A phenylalanine on one strand of this bacterial rubredoxin offers a binder a flat, greasy ring, with other nonpolar side chains nearby and charged ones around the edge. The starting design is a helical minibinder of 73 residues. No assay lies behind what follows: the structures are predicted, and every outcome is computed from them.

Target: MDRYQCRCQYVYDPVKGDATQGIAPMTPFADLPDSWVCPLCGLSKNFFVKEVGKPTSEQGHPTIKVTVKCFTTLRKAETCDMGEGTEHQLFEGATIHDLVEKLDIPMEAVMIVFVNNTEVDFQTVLKNGDRVALSPKTGGM

Starting design: SEDISLESFRRFMRRHDRRRVQRELQSFLLPDYDGEIDDDDFEDMLNIFYVKYYRFTGDRERFIRLVRRIVNR

Structure prediction before any mutation:
């Protein structure tokens, strides 16, 4: 059974159904009544598109995935390396600050942050598919 | 009239042999890395080099000397 995503980013999961509107688990999207609406924004089925390969957390909270690459002394083989980069899952709304905490890098060690080649600060909110480059403080230069 | 903008720095560096510039920048920013560098990585390397060696220092003369060494190797 396929998952379907609303324009507001809500995902209908047929395995879970939608208890708020009386939709039992194991209900395919096609079997939803035409009166069924997105529980988050209220849009009808017509505004849903078939989703392919998009992950969610086991708790059902929306998540994003970002790719992180680190320069110089911040490089770590399994958490923040170059090449393909390292993929990290965060909750929707996560910031650069949240990412750096997840990587277990001290905030004072990160001096330069780029998202998609644009310099940003620690309060910048990340989006799914963002590419993040981190570089350390240059001590004593 | 003497400040070097990030955009003018990037334009200047792109006029030179990409592989030479990339190899030299790797020695500053990615020591001991021997893998691939894609186009977005290279743009990040230019940006980070500018911030580290010009914006943080303000040393125009030293920055120009570093840049000349990189492009002439």
């Amino acid at each position: 059974m396929d998952r379907y995503q609303c324009r507001c980013q809500y995902v209908y999961d047929p395995v879970k159904g939608d208890a708020t509107q009386g939709i039992a688990p194991m209900t395919p999207f096609a079997d939803l009544p035409d009166s069924w609406v997105c529980p988050l924004c209220g849009l009808s089925k017509n505004f849903f598109v078939k989703e392919v390969g998009k992950p969610t957390s086991e708790q059902g909270h929306p998540t994003i995935k970002v790719t992180v690459k680190c320069f110089t002394t911040l490089r770590k083989a399994e958490t923040c390396d170059m090449g393909e980069g390292t993929e990290h899952q965060l909750f929707e709304g996560a910031t650069i600050h949240d990412l750096v905490e997840k990587l277990d890098i001290p905030m004072e060690a990160v001096m330069i942050v780029f998202v998609n080649n644009t310099e940003v600060d620690f309060q910048t909110v990340l989006k799914n598919g963002d590419r993040v480059a981190l570089s350390p403080k240059t001590g004593g230069m | 009239s003497e400040d070097i903008s990030l955009e003018s720095f990037r334009r200047f560096m792109r006029r030179h042999d990409r592989r030479r510039v990339q190899r030299e920048l790797q020695s500053f920013l990615l020591p001991d890395y021997d893998g691939e560098i894609d186009d977005d990585d290279f743009e990040d390397m230019l940006n980070i080099f500018y911030v580290k060696y010009y914006r943080f220092t303000g040393d125009r003369e030293r920055f120009i000397r570093l840049v000349r060494r990189i492009v002439n190797r």

That phenylalanine is the target's F71. The binder meets the site mainly with helix 3 and the loop before it. Edited residues always belong to the binder, and the residues they touch to the target. Each mutant is built on and compared with the running best, initially the starting design.

## Mutant 1

What does S8E/S27R/R69E do, changing charges on helices 1, 2 and 4 at positions with no steady target contact?

Result: Expected binding is about the same, and the starting design stays. The new side chains also make no lasting contact, which probably explains the indifference.

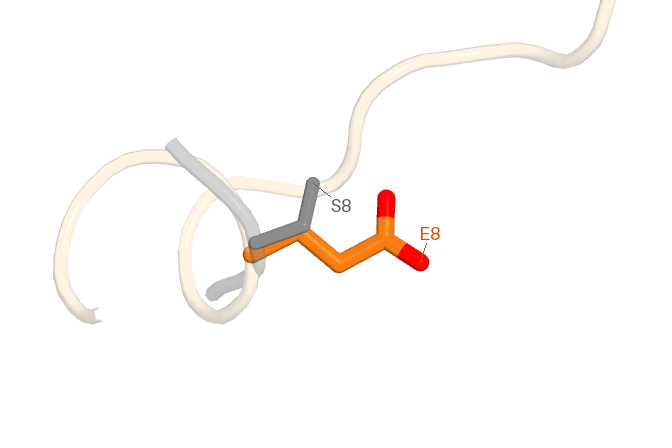
S8E has no target residue near enough to draw; close-ups show old side chains in gray, new ones in orange and target residues in blue. In every panel, a dashed line is a polar contact in that particular model; the description keeps to bonds found in a majority of the models.

## Mutant 2

Loop residue D38 forms a salt bridge with K69. On helix 3, D40 pairs with R131, D44 hydrogen-bonds to N117 and rests on A133, and V51 touches I112. How does D38E/D40V/D44R/V51I fare?

Result: It is expected to be a much weaker binder, with no reliable placement on the target. Removing two acids and adding an arginine near K69 and R131 plausibly spoils the charge match.

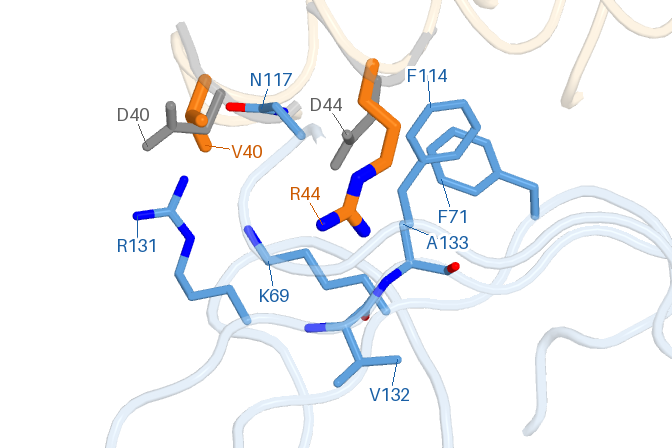
D44R and D40V, laid onto the earlier design's pose, near target K69, N117 and R131.

## Mutant 3

On helix 2, F28 grazes T72 and L29 makes a backbone-to-backbone hydrogen bond with it. What happens when F28N/L29Y/D44E alters both and lengthens the acid beside N117?

Result: A much weaker binder is expected, and its pose is uncertain. Keeping the charge at 44 is not enough to save this combination, though any of the edits could be responsible.

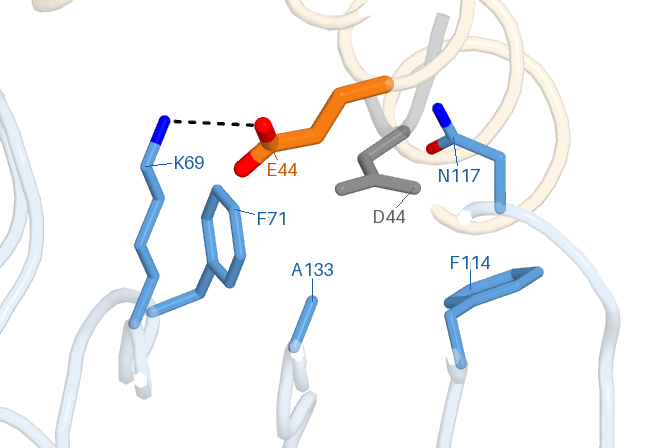
D44E near target F71, F114, N117 and A133.

## Mutant 4

L29V/E43K/D44T/Y53F revisits the partners of T72 and N117, along with two helix 3 residues: E43, which brushes N117, and Y53, which brushes M141. What would you predict?

Result: This mutant is expected to bind far more weakly. T44 still bonds to N117 and touches F71, K43 rests on N117, and F53 on M141. But V29 loses the T72 bond, while binder P31 and D40 lose backbone bonds to R75 and N117, and binder M45 leaves F71. The added packing apparently cannot repay those losses.

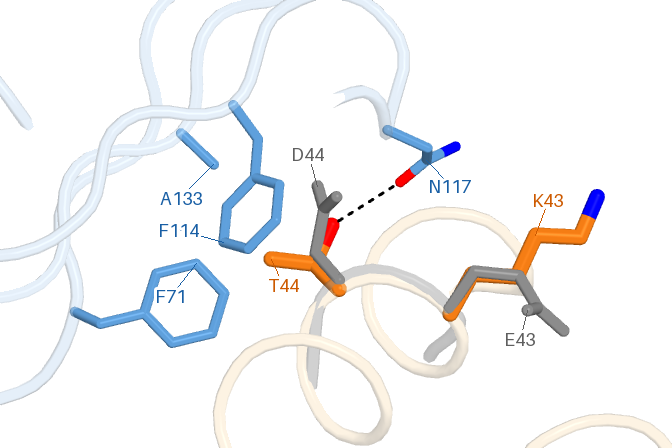
D44T and E43K near target F71, F114 and N117.

## Mutant 5

I48, in the middle of helix 3, nestles among F71, I112, F114 and S135. Further along, R55 forms a salt bridge with E119, while E43 lies at the rim. What does E43N/I48H/R55N do?

Result: The expected binder is much weaker, with no convincing pose. A polar ring probably suits this oily hollow poorly, and asparagine cannot replace arginine's charge.

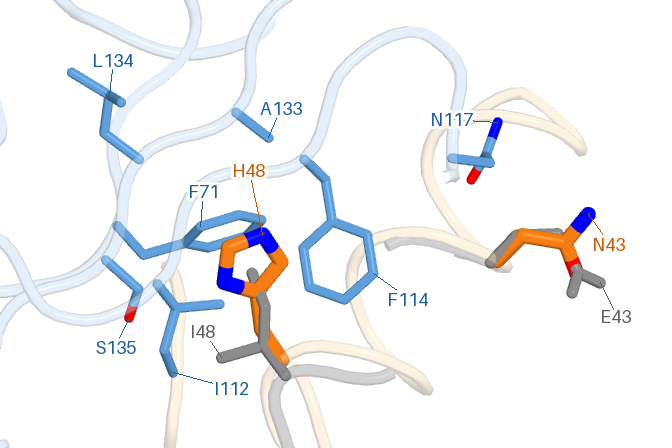
I48H and E43N near target F71, I112, F114 and N117.

## Mutant 6

How does E43N/I48Y/R55Y compare, with tyrosines at both the hollow and the E119 salt bridge?

Result: Again a far weaker binder is expected, and no pose can be trusted. Tyrosine may be too bulky at 48, but both mutants also remove R55's charge, so the causes cannot be separated.

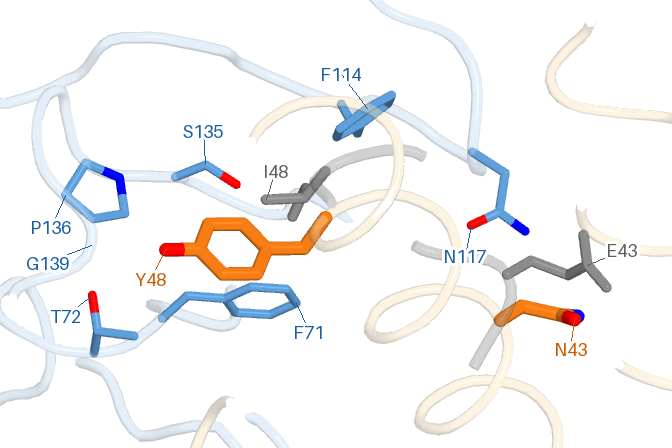
I48Y and E43N near target F71, F114, N117 and S135.

## Mutant 7

F28Y/L29I/D40H changes the pair beside T72 and the aspartate that bridges to R131. Which way does it go?

Result: It is expected to be a weaker binder. H40 keeps its backbone bond to N117 and adds another bond there, but merely leans on R131. Y28 has no steady contact, I29 loses the T72 bond, and binder P31 loses R75. Like valine, isoleucine branches close to the backbone, which may disturb the entry to the loop.

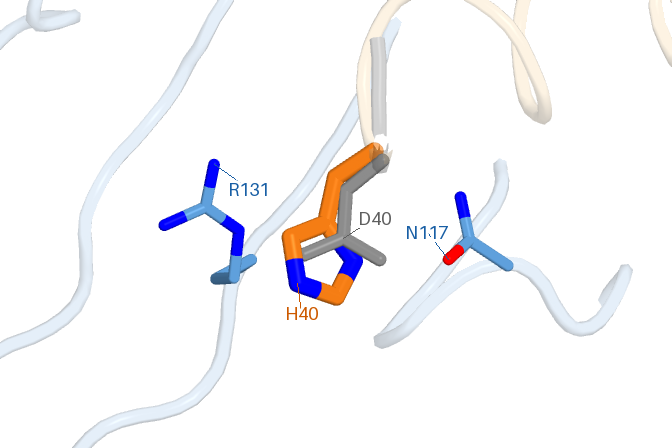
D40H beside target N117 and R131.

## Mutant 8

K52 on helix 3 lies against I112, and loop residue E36 skims G83. What follows from L29I/E36P/I48Q/K52Y, which also edits the T72 partner and the central isoleucine?

Result: Expect a much weaker binder, despite many new contacts. Y52 reaches T72, S135, P136 and T138, and Q48 hydrogen-bonds to S135. Yet Q48 keeps F71 while losing I112 and F114, the T72 backbone bond goes, and binder Y33 leaves R75 and M82. The gains probably cannot replace that central packing and loop fit.

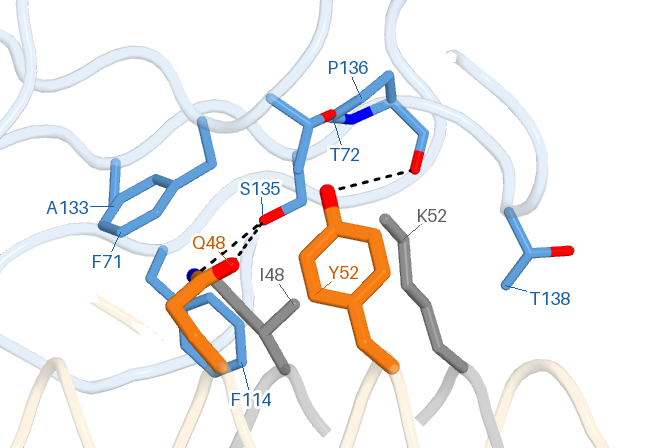
K52Y and I48Q near target F71, S135, P136 and T138.

## Mutant 9

In the loop, L30 covers F71 and M82, while P31 touches T72 and bonds to R75. On helix 3, N47 rests on F114 and, like D44, bonds to N117. What comes of L30F/P31M/D44S/N47A?

Result: Expected binding is far weaker, and the model finds no dependable pose. Shortening both N117 partners while reshaping the loop may undo two anchors at once.

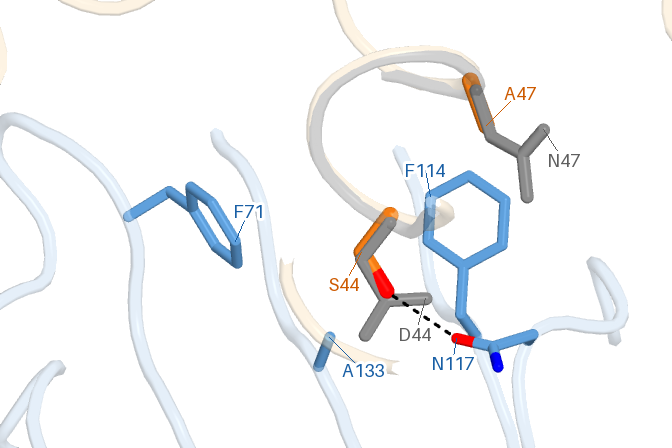
D44S and N47A near target F114, N117 and A133.

## Mutant 10

L30M/D32E/K52G replaces the leucine on F71 and M82, a loop acid that grazes R75, and the lysine on I112. What is the effect?

Result: This is expected to be a weaker binder. M30 keeps both partners, but E32 has no steady contact and G52 only skims the surface. Binder Y53 gains G139, while binder P31 loses its R75 bond. Glycine plausibly costs both packing and helix stability.

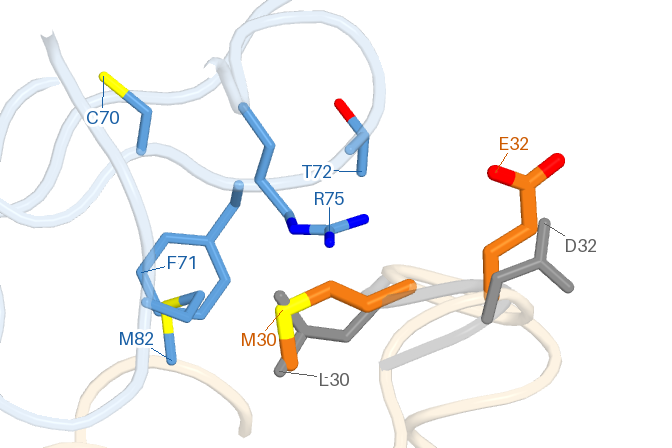
L30M and D32E near target F71, R75 and M82.

## Mutant 11

F28 and E43 have only glancing contact with T72 and N117, respectively, and K52 lies on I112. How does F28Y/E43N/K52M fare?

Result: It is expected to be a much stronger binder and becomes the running best. Y28 meets M141, N43 settles on N117, and M52 keeps I112 while adding K137 and T138. A flexible, uncharged methionine may suit this nonpolar edge beside K137 better than another lysine. The other two edits appeared earlier in weaker combinations, and no edit here is isolated.

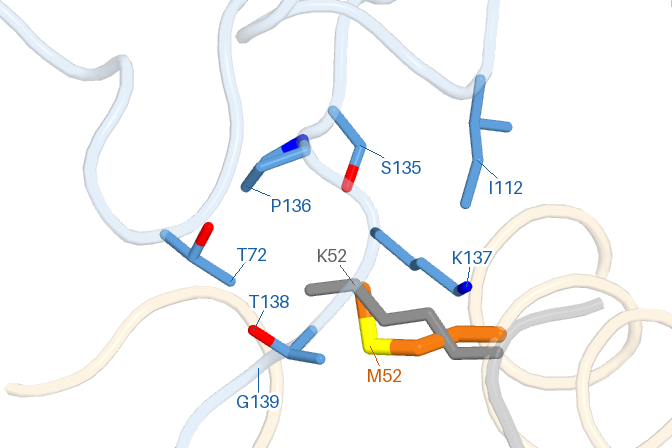
K52M near target I112, K137 and T138.

## Mutant 12

Y28Q/P31N/D40Y/M52F changes the new contacts with M141 and the I112 edge, plus the partners of R75 and R131. What should we expect?

Result: The expected outcome is a far weaker binder whose position is unresolved. Tyrosine cannot supply the R131 salt bridge, and replacing proline may loosen the loop. Phenylalanine at 52 cannot be judged separately.

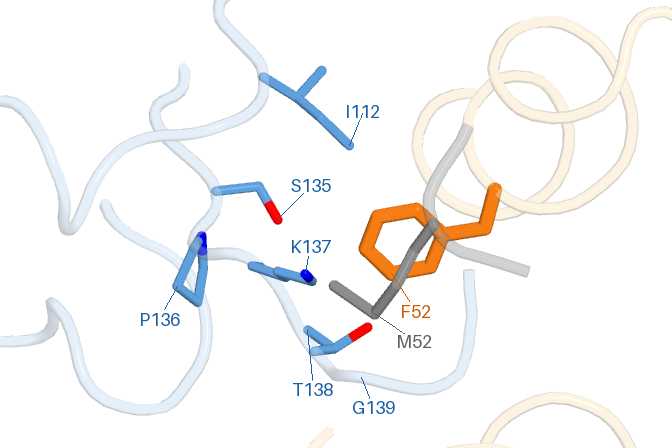
M52F near target I112, K137 and T138.

## Mutant 13

Y28 touches M141, L29 bonds to T72, E36 skims G83, and N43 rests on N117. What happens when Y28L/L29G/E36D/N43S shrinks all four?

Result: A much weaker binder is expected, without a credible pose. Glycine could still make the backbone bond, but its flexibility may unsettle the end of helix 2.

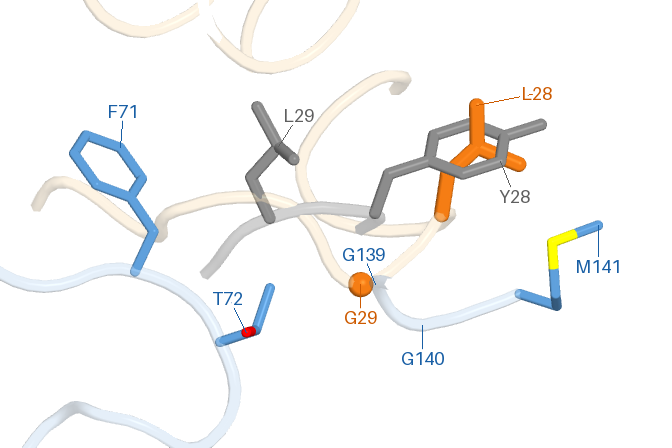
L29G and Y28L, laid onto the earlier design's pose, near target F71, T72 and M141.

## Mutant 14

D40T/D41E/N47H/M52K runs along helix 3, through the partners of R131, K69, N117 and I112, and restores lysine at 52. Where does that leave the design?

Result: It is expected to bind much more weakly, and its placement is doubtful. The starting design held a pose with K52, so that reversal alone seems an unlikely explanation. The altered polar partners may contribute.

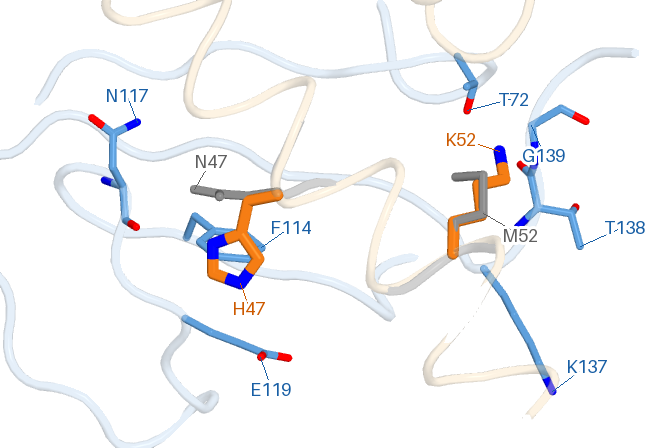
M52K and N47H, laid onto the earlier design's pose, near target F114, N117 and K137.

## Mutant 15

What does E2P/Q26K/I37V/N72G do? Loop residue I37 brushes M82, while Q26 on helix 2 and the residues near either end have no steady target contact.

Result: A stronger binder is expected, and it becomes the running best. V37 still only brushes M82, the others stay clear, and binder Y53 loses its packing on M141. The contacts do not explain the gain.

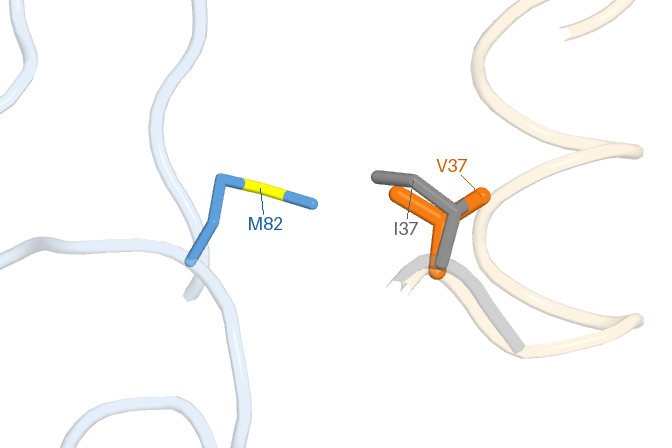
I37V beside target M82.

## Mutant 16

F56 on helix 3 covers M111, I112 and K137. N43 now only grazes N117, and S5 and R69 of the binder lie away from the target. How does S5T/N43E/F56L/R69E fare?

Result: It is expected to be an equally good binder, more or less, and is not carried forward. L56 keeps I112 and K137 but loses M111, binder V51 gains F114, and E43 grazes N117. This suggests that neither the ring at 56 nor asparagine at 43 is essential.

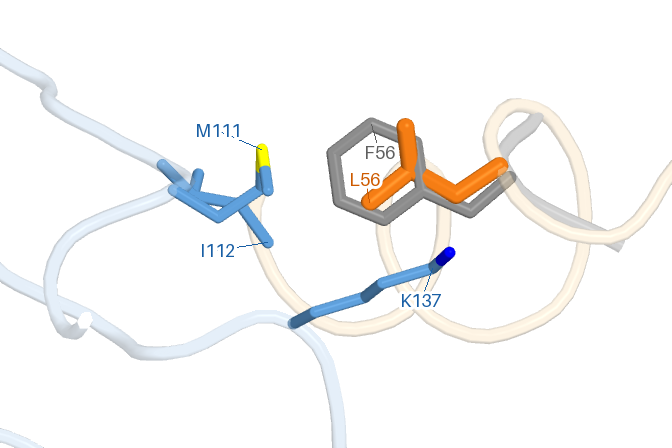
F56L near target M111, I112 and K137.

## Mutant 17

L29A/I48L/M52L keeps nonpolar side chains at the T72 bond, in the central hollow, and at the position touching I112, K137, T138 and G139. What is the outcome?

Result: The mutant is expected to be a weaker binder. A29 keeps the T72 bond and touches F71, and L48 retains all its partners. L52 loses K137 and G139, binder D41 leaves M82, and binder D44 trades A133 for F114. Leucine's shorter reach at 52 is one plausible cause.

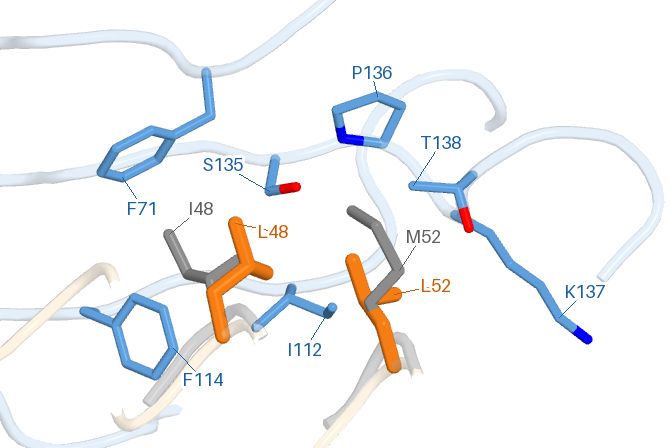
I48L and M52L near target F71, I112, F114 and T138.

## Mutant 18

Y28 now only skims T72, G139 and G140, while L29 bonds to T72 and D38 pairs with K69. What does Y28H/L29T/D38F bring?

Result: Expect a far weaker binder, with no well-defined pose. Phenylalanine cannot form the K69 salt bridge, and threonine is branched like the valine and isoleucine that lost the T72 bond. Either could matter.

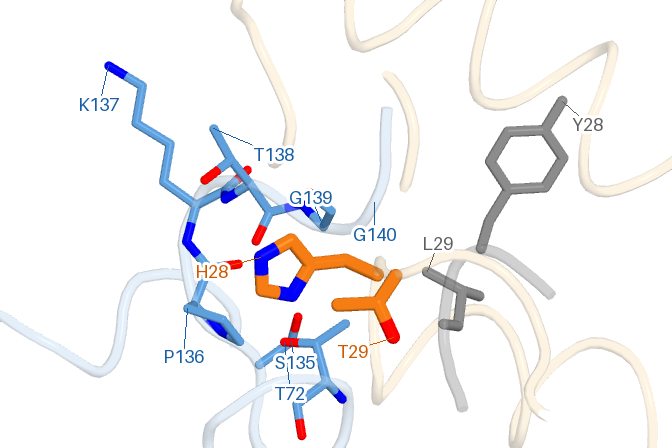
Y28H and L29T, laid onto the earlier design's pose, near target T72, G139 and G140.

## What the target favors

The best design is mutant 15, carrying F28Y/E43N/K52M and E2P/Q26K/I37V/N72G. It is expected to be a much stronger binder than the start, and its modelled interface is confident.

Final design: SPDISLESFRRFMRRHDRRRVQRELKSYLLPDYDGEVDDDDFNDMLNIFYVMYYRFTGDRERFIRLVRRIVGR

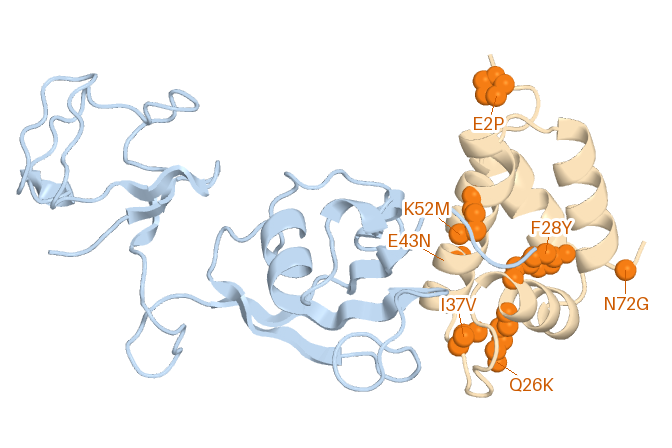
The final complex, with the target pale blue, the binder pale orange and side chains that differ from the start as orange spheres.

The predictions favor a nonpolar center. Binder L30, M45 and I48 cover target F71, with I48 also meeting I112 and F114. Binder V51, M52 and F56 extend the packing over I112. Methionine is the favored choice at 52, where it reaches the target's K137 to G139 loop, and leucine appears acceptable at 56.

Around that center they favor matched polar partners: binder D38 and D41 for target K69, D40 for R131, R55 for E119, and D44 and N47 for N117. Binder L29, P31 and Y33 hold hydrogen bonds to target T72, R75 and G83.

Because the edits came in groups, the cautions are inferences. The predictions argue against polar or aromatic side chains at 48, glycine at 29 or 52, and valine, isoleucine or threonine at 29. They also disfavor replacing D44 or giving up the salt bridges, even when new contacts appear elsewhere.